# Designing a minibinder against a bacterial PIN domain

A site that mixes leucines with charged side chains poses a chemical problem: a binder must cover the nonpolar patches without leaving nearby charges buried and unpaired. The target here, a bacterial PIN domain-containing protein, presents such a surface to a 63-residue minibinder.

Target sequence: MGTVRKVVIVFLDANILFSAALGGESFSLLWDLAQQGKIILLSSPYCMIEARRNIERKRPQALSNFEEKLSGVHSVVSRITMNFQSDLNDKDRPVFDDAIAAGVDVLLTGDVRHFGLLRKRSDLPLRVMSLRTFLLHE

Starting binder: PRRPFTRKDRRDIRELEELVAELRRMYREAGPDADEDGNAFTPAESRVFSRAYRYLRRYIARQ

This is the structural model for those sequences.
Amino acid sequence: MGTVRKVVIVFLDANILFSAALGGESFSLLWDLAQQGKIILLSSPYCMIEARRNIERKRPQALSNFEEKLSGVHSVVSRITMNFQSDLNDKDRPVFDDAIAAGVDVLLTGDVRHFGLLRKRSDLPLRVMSLRTFLLHE
Amino acid sequence: PRRPFTRKDRRDIRELEELVAELRRMYREAGPDADEDGNAFTPAESRVFSRAYRYLRRYIARQ
């Protein structure tokens, strides 16, 4: 019902997926929270394909860890174009649109400069933030 | 299955709470843009986070 604590739905962009495959305690916590049912991790085929390509090119030894972590992420595809006004470029717009259409609470990105002004907007149905902010913000 | 918290568990949880409070204070002081890589903690944050995560992992793994 409306008084039950809501599970936070988190969309992961390609750089988060890439960084998670490299490891680190902050990313381990993020996946631990998902495994405990405290959050739900989503991403899109667009982000997953881009992350996989970067792993294969730059860190092929992390590929098995990438696939393992990816098994904890739900894939979503939107066929609906959302029309929020933004200054996003052609590469970032599909990520933002997929996150909006998926109805997530948070879009996680390590590229906060590309999404910079979106982090400050209060008229969006989701919040854009870094993993650092997600874990440490009150 | 639920088990009662021991004296050690309560002490560990108190320490964890103090570490989390310290992390949040450091975040407030440094700001959301303190590092160019928004996923990276500052060096001070990293040291405290590692200590906090060690407690968290112990309880996650033993629950």
């Amino acid at each position: 019902m409306g008084t039950v604590r809501k599970v936070v739905i988190v969309f992961l962009d390609a750089n988060i997926l890439f960084s998670a495959a490299l490891g680190g305690e902050s990313f381990s916590l993020l996946w631990d929270l998902a495994q405990q049912g405290k959050i739900i991790l989503l991403s899109s085929p667009y982000c997953m394909i881009e992350a996989r390509r970067n792993i294969e090119r730059k860190r092929p030894q992390a590929l098995s860890n990438f696939e393992e972590k990816l098994s904890g992420v739900h894939s979503v595809v939107s066929r609906i174009t959302m029309n929020f006004q933004s200054d996003l470029n052609d590469k970032d717009r599909p990520v933002f649109d997929d996150a909006i259409a998926a109805g997530v609470d948070v879009l996680l990105t390590g590229d906060v400069r590309h999404f910079g002004l979106l982090r400050k907007r209060s008229d969006l149905p989701l919040r854009v933030m870094s993993l650092r902010t997600f874990l440490l913000h009150e | 299955p639920r088990r009662p918290f021991t004296r050690k568990d309560r002490r560990d949880i108190r320490e964890l709470e103090e570490l989390v409070a310290e992390l949040r204070r450091m975040y407030r002081e440094a700001g959301p843009d303190a590092d160019e890589d928004g996923n990276a903690f500052t060096p001070a944050e990293s040291r405290v986070f590692s200590r906090a995560y060690r407690y968290l992992r112990r309880y996650i793994a033993r629950q």

Every structure and binding effect described here is computed, and none is measured.

The binder approaches with two helices and their connecting loop. Its first helix lies against target Leu136 and its neighbors, the loop passes target Arg132, and the second helix covers the target from Glu25 to Asp32. Each variant carries substitutions in the binder and is compared with the working design, the best so far.

## F41V/Y53I

Binder Phe41 rests on target Ser26, Arg132 and Leu136, while Tyr53 covers target Glu25, Ser28 and Leu29 and hydrogen-bonds to Asp32. The predicted effect of F41V/Y53I is to weaken binding greatly. No reliable complex emerges. Both replacements are smaller and branched, and perhaps cannot cover what the rings did.

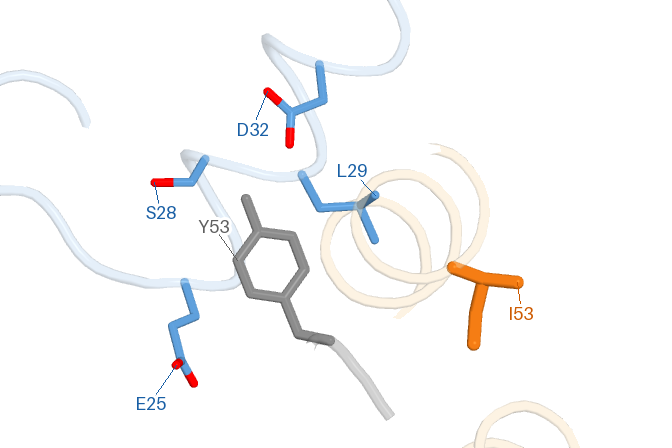
Y53I laid onto the earlier design's pose near Glu25, Ser28, Leu29 and Asp32, with the old side chain gray, the new one orange and target residues blue. In every panel, a dashed line is a polar contact in that particular model; a bond that most other predictions lack is treated as absent in the text.

## R24V/Y53H

Binder Arg24 leans on target Glu138, and Tyr53 lies over target Leu29. The R24V/Y53H variant is predicted to bind far less strongly. Its placement is uncertain. Histidine's smaller, more polar ring may suit the leucine poorly, though valine's short reach could also matter.

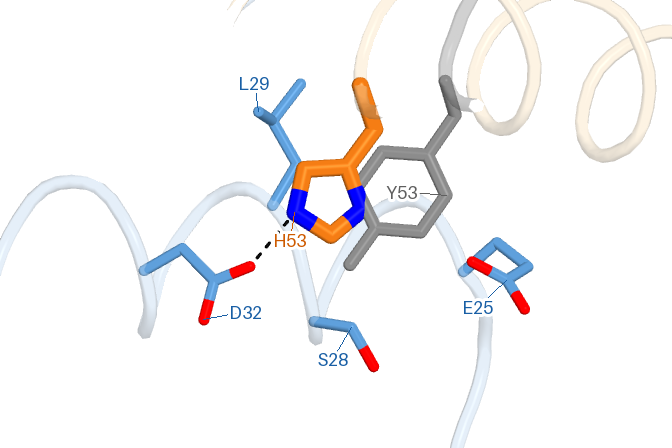
Y53H beside target Glu25, Ser28, Leu29 and Asp32.

## Y27L/P32D

Binder Tyr27 contacts target Arg132, Thr133, Leu136 and His137, hydrogen-bonding to the threonine; Pro32 bonds through its backbone to target Arg132. In the working design, Y27L/P32D seems highly unfavorable to predicted binding. No dependable pose remains. The pair removes both a polar aromatic group and a constraint on the loop, and either loss might suffice.

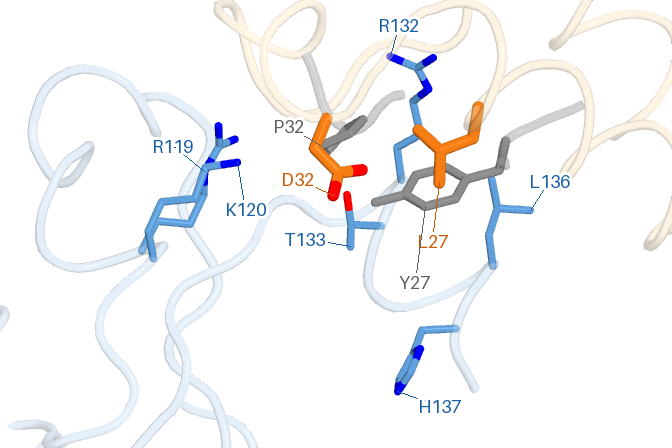
Y27L/P32D near target Arg119, Arg132, Thr133, Leu136 and His137.

## R24M/G31H/Y53F/L56D

Binder Arg24 meets target Glu138, the Gly31 backbone bonds to target Arg132, and Tyr53 and Leu56 share target Leu29. For R24M/G31H/Y53F/L56D, the model expects binding to fall sharply. The binder has no settled position. Aspartate beside a leucine and near target Asp32 is a plausible liability, but the four substitutions cannot be separated.

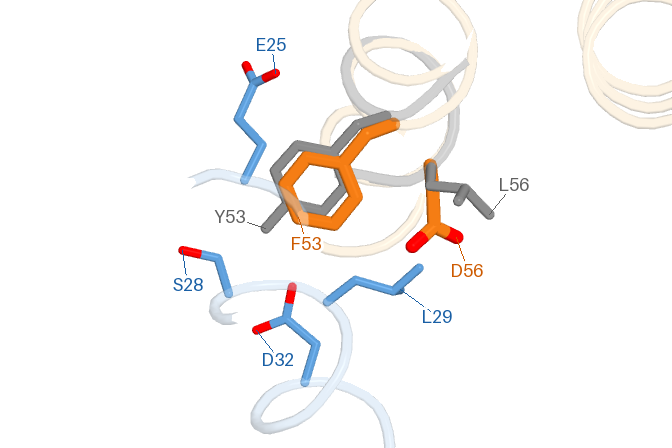
Y53F and L56D laid onto the earlier design's pose near target Glu25, Ser28, Leu29 and Asp32.

## P32H/G38Q/N39H/F41D

In the binder's loop, Pro32 and Gly38 make backbone hydrogen bonds to target Arg132, and Gly38 another to Ser130. Asn39 touches target Phe27 and bonds to the Leu131 backbone, while Phe41 covers target Leu136. What P32H/G38Q/N39H/F41D does to computed binding is weaken it severely. No trustworthy contacts can be assigned. Replacing proline and glycine may reshape the loop, and aspartate puts charge on a nonpolar patch.

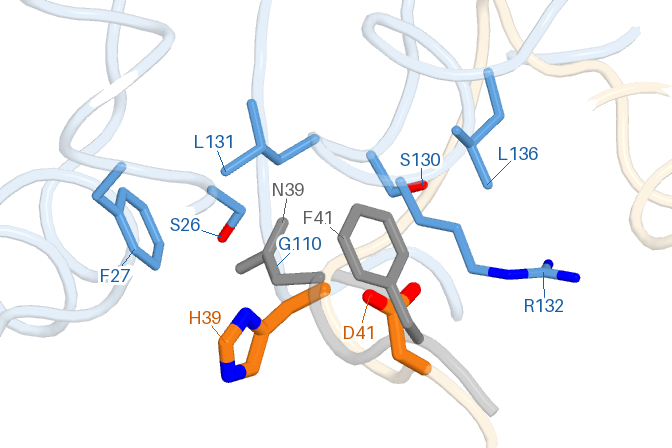
N39H and F41D laid onto the earlier design's pose near target Ser26, Phe27, Leu131, Arg132 and Leu136.

## R24K/Y27N/E36Q/N39Y

Binder Arg24 touches target Glu138, Tyr27 bonds to target Thr133, Glu36 grazes target Arg113, and Asn39 fits against target Phe27 and Leu131. The R24K/Y27N/E36Q/N39Y variant probably binds much less strongly, according to the model. The complex is poorly defined. Shrinking position 27 may leave a gap, while enlarging position 39 may crowd the loop.

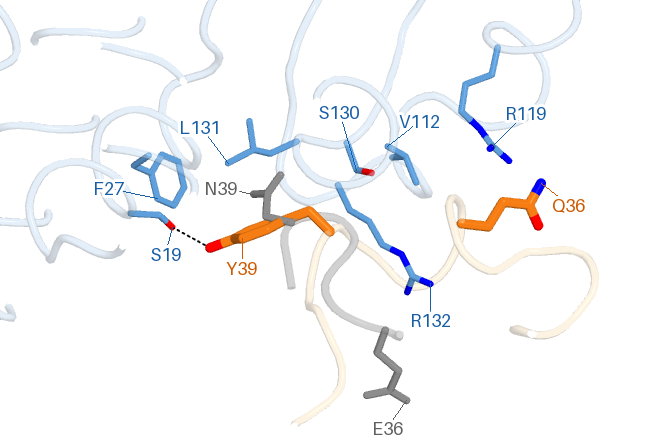
N39Y and E36Q near target Phe27, Val112, Ser130, Leu131 and Arg132.

## P32S

Binder Pro32 engages target Arg132 through a backbone hydrogen bond. P32S alone appears strongly unfavorable to modelled binding. No convincing pose is found. Serine could make the same bond, so the contacts do not explain the result; lost rigidity or nonpolar bulk might.

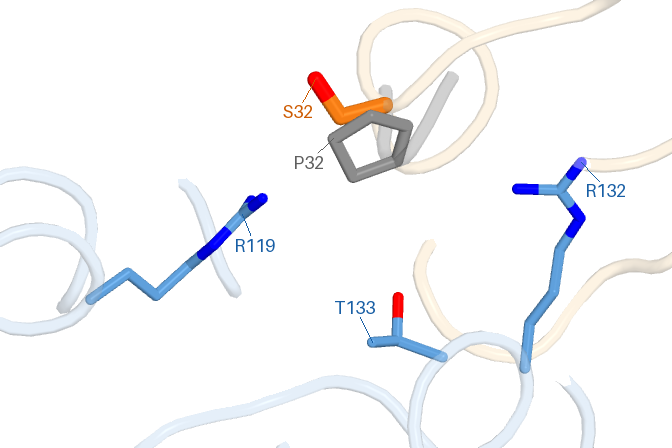
P32S near target Arg119, Arg132 and Thr133.

## Y27S

Binder Tyr27 spans target Arg132, Thr133, Leu136 and His137. For Y27S, the model expects binding to drop steeply. The binder no longer docks reliably. Serine keeps a hydroxyl but lacks the ring that positions it, suggesting that this site needs tyrosine's reach and broad face.

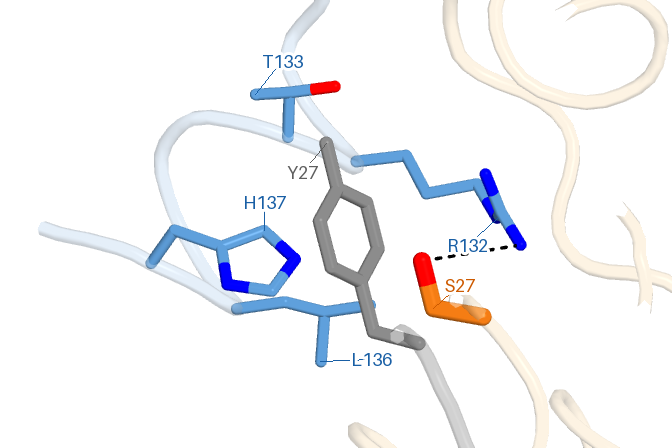
Y27S beside target Arg132, Thr133, Leu136 and His137.

## L56Y

Binder Leu56, on the second helix, touches target Leu29. The predicted effect of L56Y is to strengthen binding. Tyrosine keeps that contact, extends to target Asp32 and hydrogen-bonds to Gln36. Binder Arg57 gains a salt bridge to target Asp32, while Arg24 stops packing against target Glu138. A ring tipped with a hydroxyl plausibly suits this boundary between nonpolar and polar surface. The variant becomes the working design.

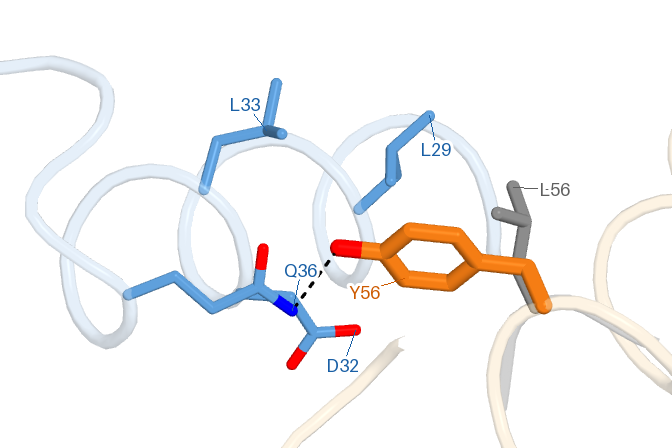
L56Y beside target Leu29, Asp32, Leu33 and Gln36.

## F49P/Y56F

Binder Phe49 lies across target Glu25, Ser26 and Leu29, and Tyr56 bonds to target Gln36. The F49P/Y56F variant is expected to bind far more weakly. Its pose cannot be established. Proline likely disrupts the second helix besides removing an aromatic contact, although the lost hydroxyl may contribute.

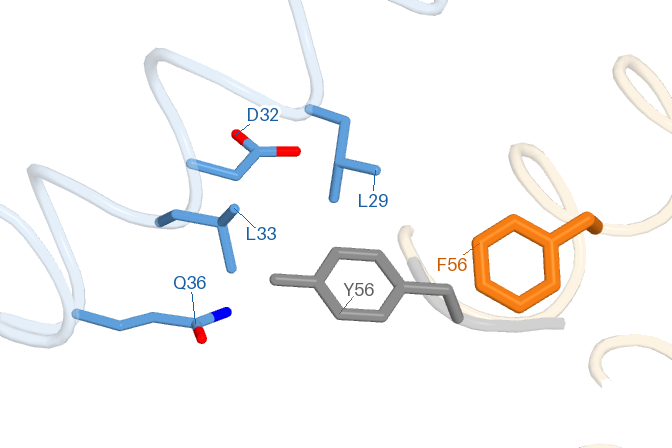
Y56F laid onto the earlier design's pose near target Leu29, Asp32, Leu33 and Gln36.

## F41L

Binder Phe41 sits among target Ser26, Arg132 and Leu136. Placed in the working design, F41L seems very unfavorable to computed binding. Leucine still touches target Arg132 and Leu136 but loses Ser26. Hydrophobicity alone appears insufficient: the ring probably bridges two target segments, consistent with the earlier valine and aspartate variants.

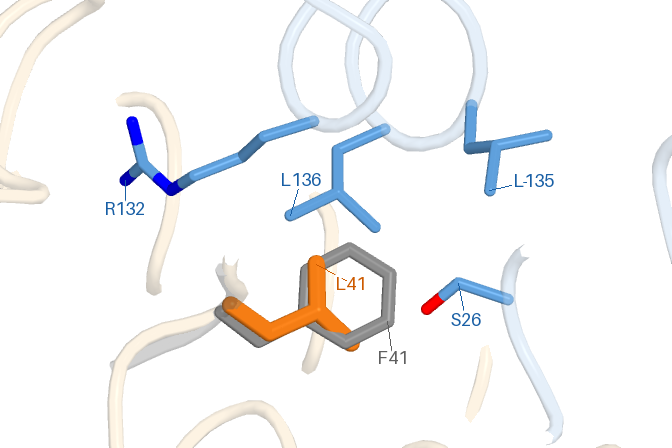
F41L beside target Ser26, Arg132, Leu135 and Leu136.

## R24K/Y27E/A40Y/Y56H

Binder Arg24 now bonds to the backbone of target Glu138, Ala40 brushes target Arg132, and Tyr27 and Tyr56 bond to target Thr133 and Gln36, respectively. For R24K/Y27E/A40Y/Y56H, the model expects binding to fall substantially. No credible arrangement results. Losing Tyr27 could be enough, given Y27S, but its share is not isolated here.

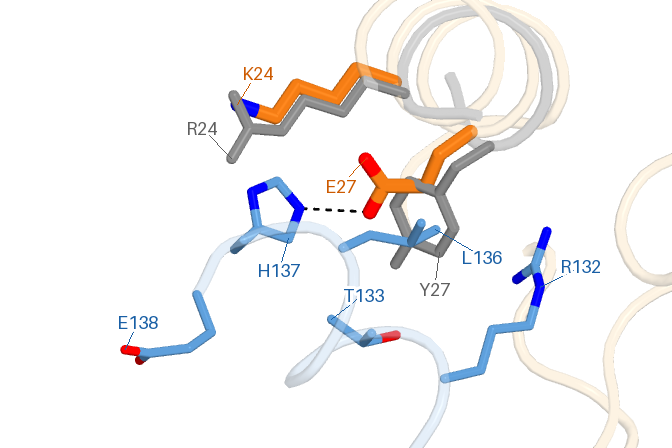
Y27E and R24K near target Arg132, Thr133, Leu136, His137 and Glu138.

## D9E/A30Q/D35E/A40G

Binder Asp9 and Asp35 have no lasting target contacts, and Ala30 and Ala40 only skim target Arg132. What D9E/A30Q/D35E/A40G does to predicted binding is strengthen it. The new residues are equally detached, but their neighbors' contacts change. Binder Glu36 meets target Arg132, and Asn39 touches target Gly24 and bonds to the Glu25 backbone, while Gly38 loses its bond to target Ser130. The loop may settle differently, though no single substitution can be credited. All four are carried forward.

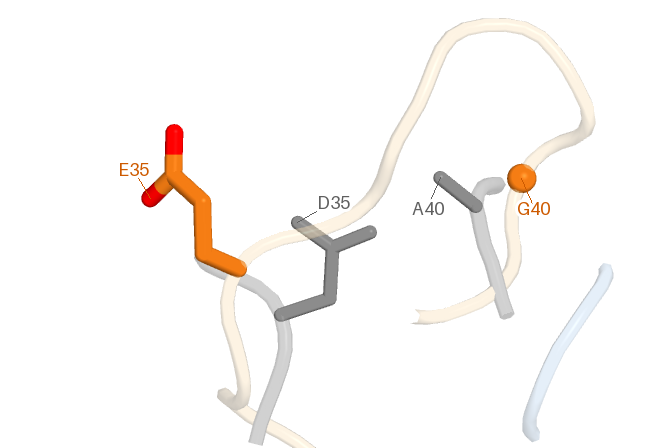
A40G and D35E, with no target residue close enough to be drawn.

## A34G/G38N/Y56F/I60Y

Binder Ala34, Gly38 and Ile60 lightly touch target Arg132, Phe27 and Gln36, respectively; Tyr56 hydrogen-bonds to that glutamine. The A34G/G38N/Y56F/I60Y variant probably binds less strongly, by prediction. The two loop positions remain peripheral. Phe56 preserves the packing but loses the hydrogen bond, and binder Arg57 loses its salt bridge to target Asp32. A new backbone hydrogen bond between binder Tyr60 and target Gln36 apparently does not compensate.

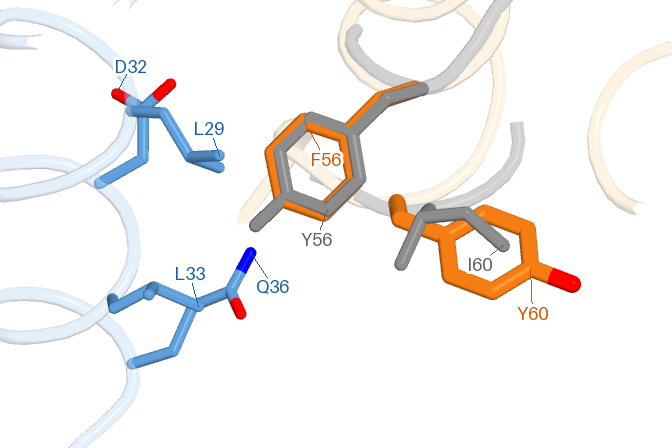
Y56F and I60Y near target Leu29, Asp32, Leu33 and Gln36.

## P32R

Binder Pro32 now makes only glancing contact with target Arg119, Arg132 and Thr133. P32R appears unfavorable to predicted binding. The arginine comes close to target Arg127, and binder Asn39 loses contact with target Gly24. Repulsion within this basic region is a likely cost.

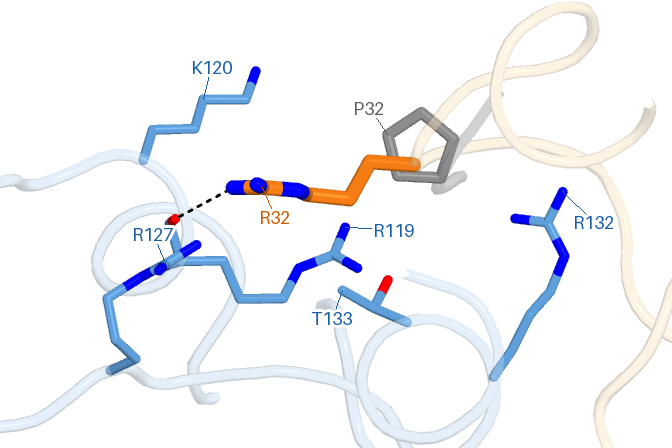
P32R near target Arg119, Lys120, Arg127, Arg132 and Thr133.

## P32L/Y53W

Binder Pro32 skirts target Arg119, while Tyr53 covers target Glu25, Ser28 and Leu29 and bonds to Asp32. For P32L/Y53W, the model expects binding to rise. Leu32 packs against target Arg119 and bonds to it through the backbone. Trp53 keeps the tyrosine's packing partners without its hydrogen bond.

Binder Asp33 switches its salt bridge from target Arg119 to Lys120, Glu35 pairs with target Arg119, and Arg24 bonds to the backbone of target Leu136. Binder Glu36 and Asn39 lose their packing against target Arg132 and Gly24, respectively. Leucine may suit arginine's aliphatic stem, and tryptophan offers a broader face, but their contributions are not separable. Both are kept.

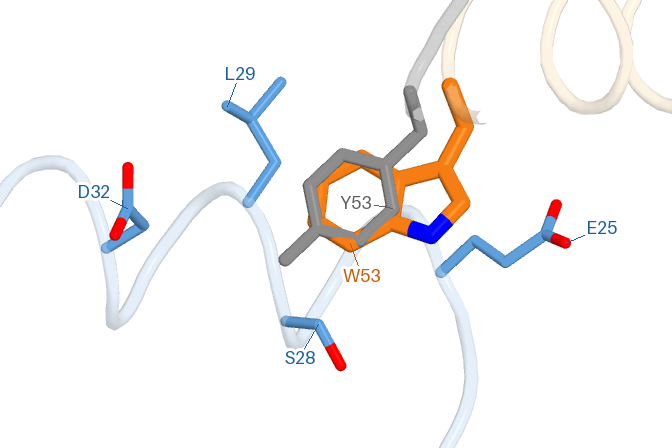
Y53W beside target Glu25, Ser28, Leu29 and Asp32.

## The resulting design

The best design overall carries D9E/A30Q/P32L/D35E/A40G/Y53W/L56Y. It is predicted to bind far better than the starting design, with a confidently modelled interface.

Final binder: PRRPFTRKERRDIRELEELVAELRRMYREQGLDAEEDGNGFTPAESRVFSRAWRYYRRYIARQ

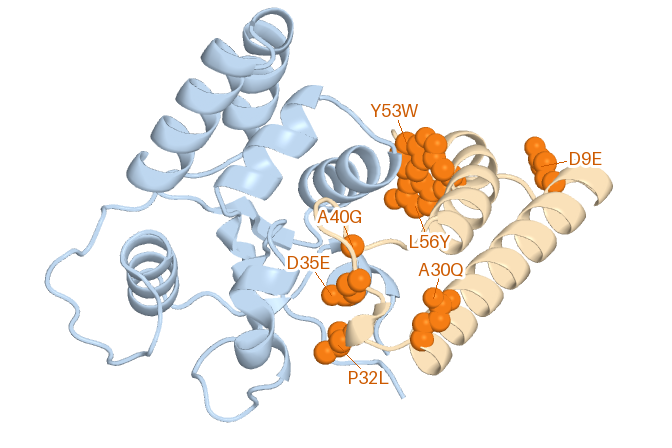
The whole final complex, with the target pale blue, the binder pale orange and side chains that differ from the start as orange spheres.

## What this target wants from a binder

The predictions favor aromatic side chains over two leucine-centered patches. Around target Leu136 and Arg132, binder positions 27 and 41 want tyrosine and phenylalanine, supported by Leu23 and Arg24. Around target Leu29, the favored set is binder Phe49, a large ring such as Trp53, and Tyr56, whose hydroxyl can reach target Asp32 and Gln36. Single substitutions support the choices at 27, 41 and 56; the evidence at 49 and 53 comes from combinations.

Toward the target's basic residues, the predictions favor acidic partners: binder Asp33 for Lys120, Glu35 for Arg119 and Arg132, and Glu45 for Arg132. The best loop also has leucine at 32, although proline serves in earlier designs, and keeps Gly31, Gly38 and Asn39, all of which make backbone hydrogen bonds to the target.

The predictions argue against shrinking the aromatic anchors, placing serine or arginine at binder position 32 and, less directly, putting proline in the second helix or charge against the target's leucines.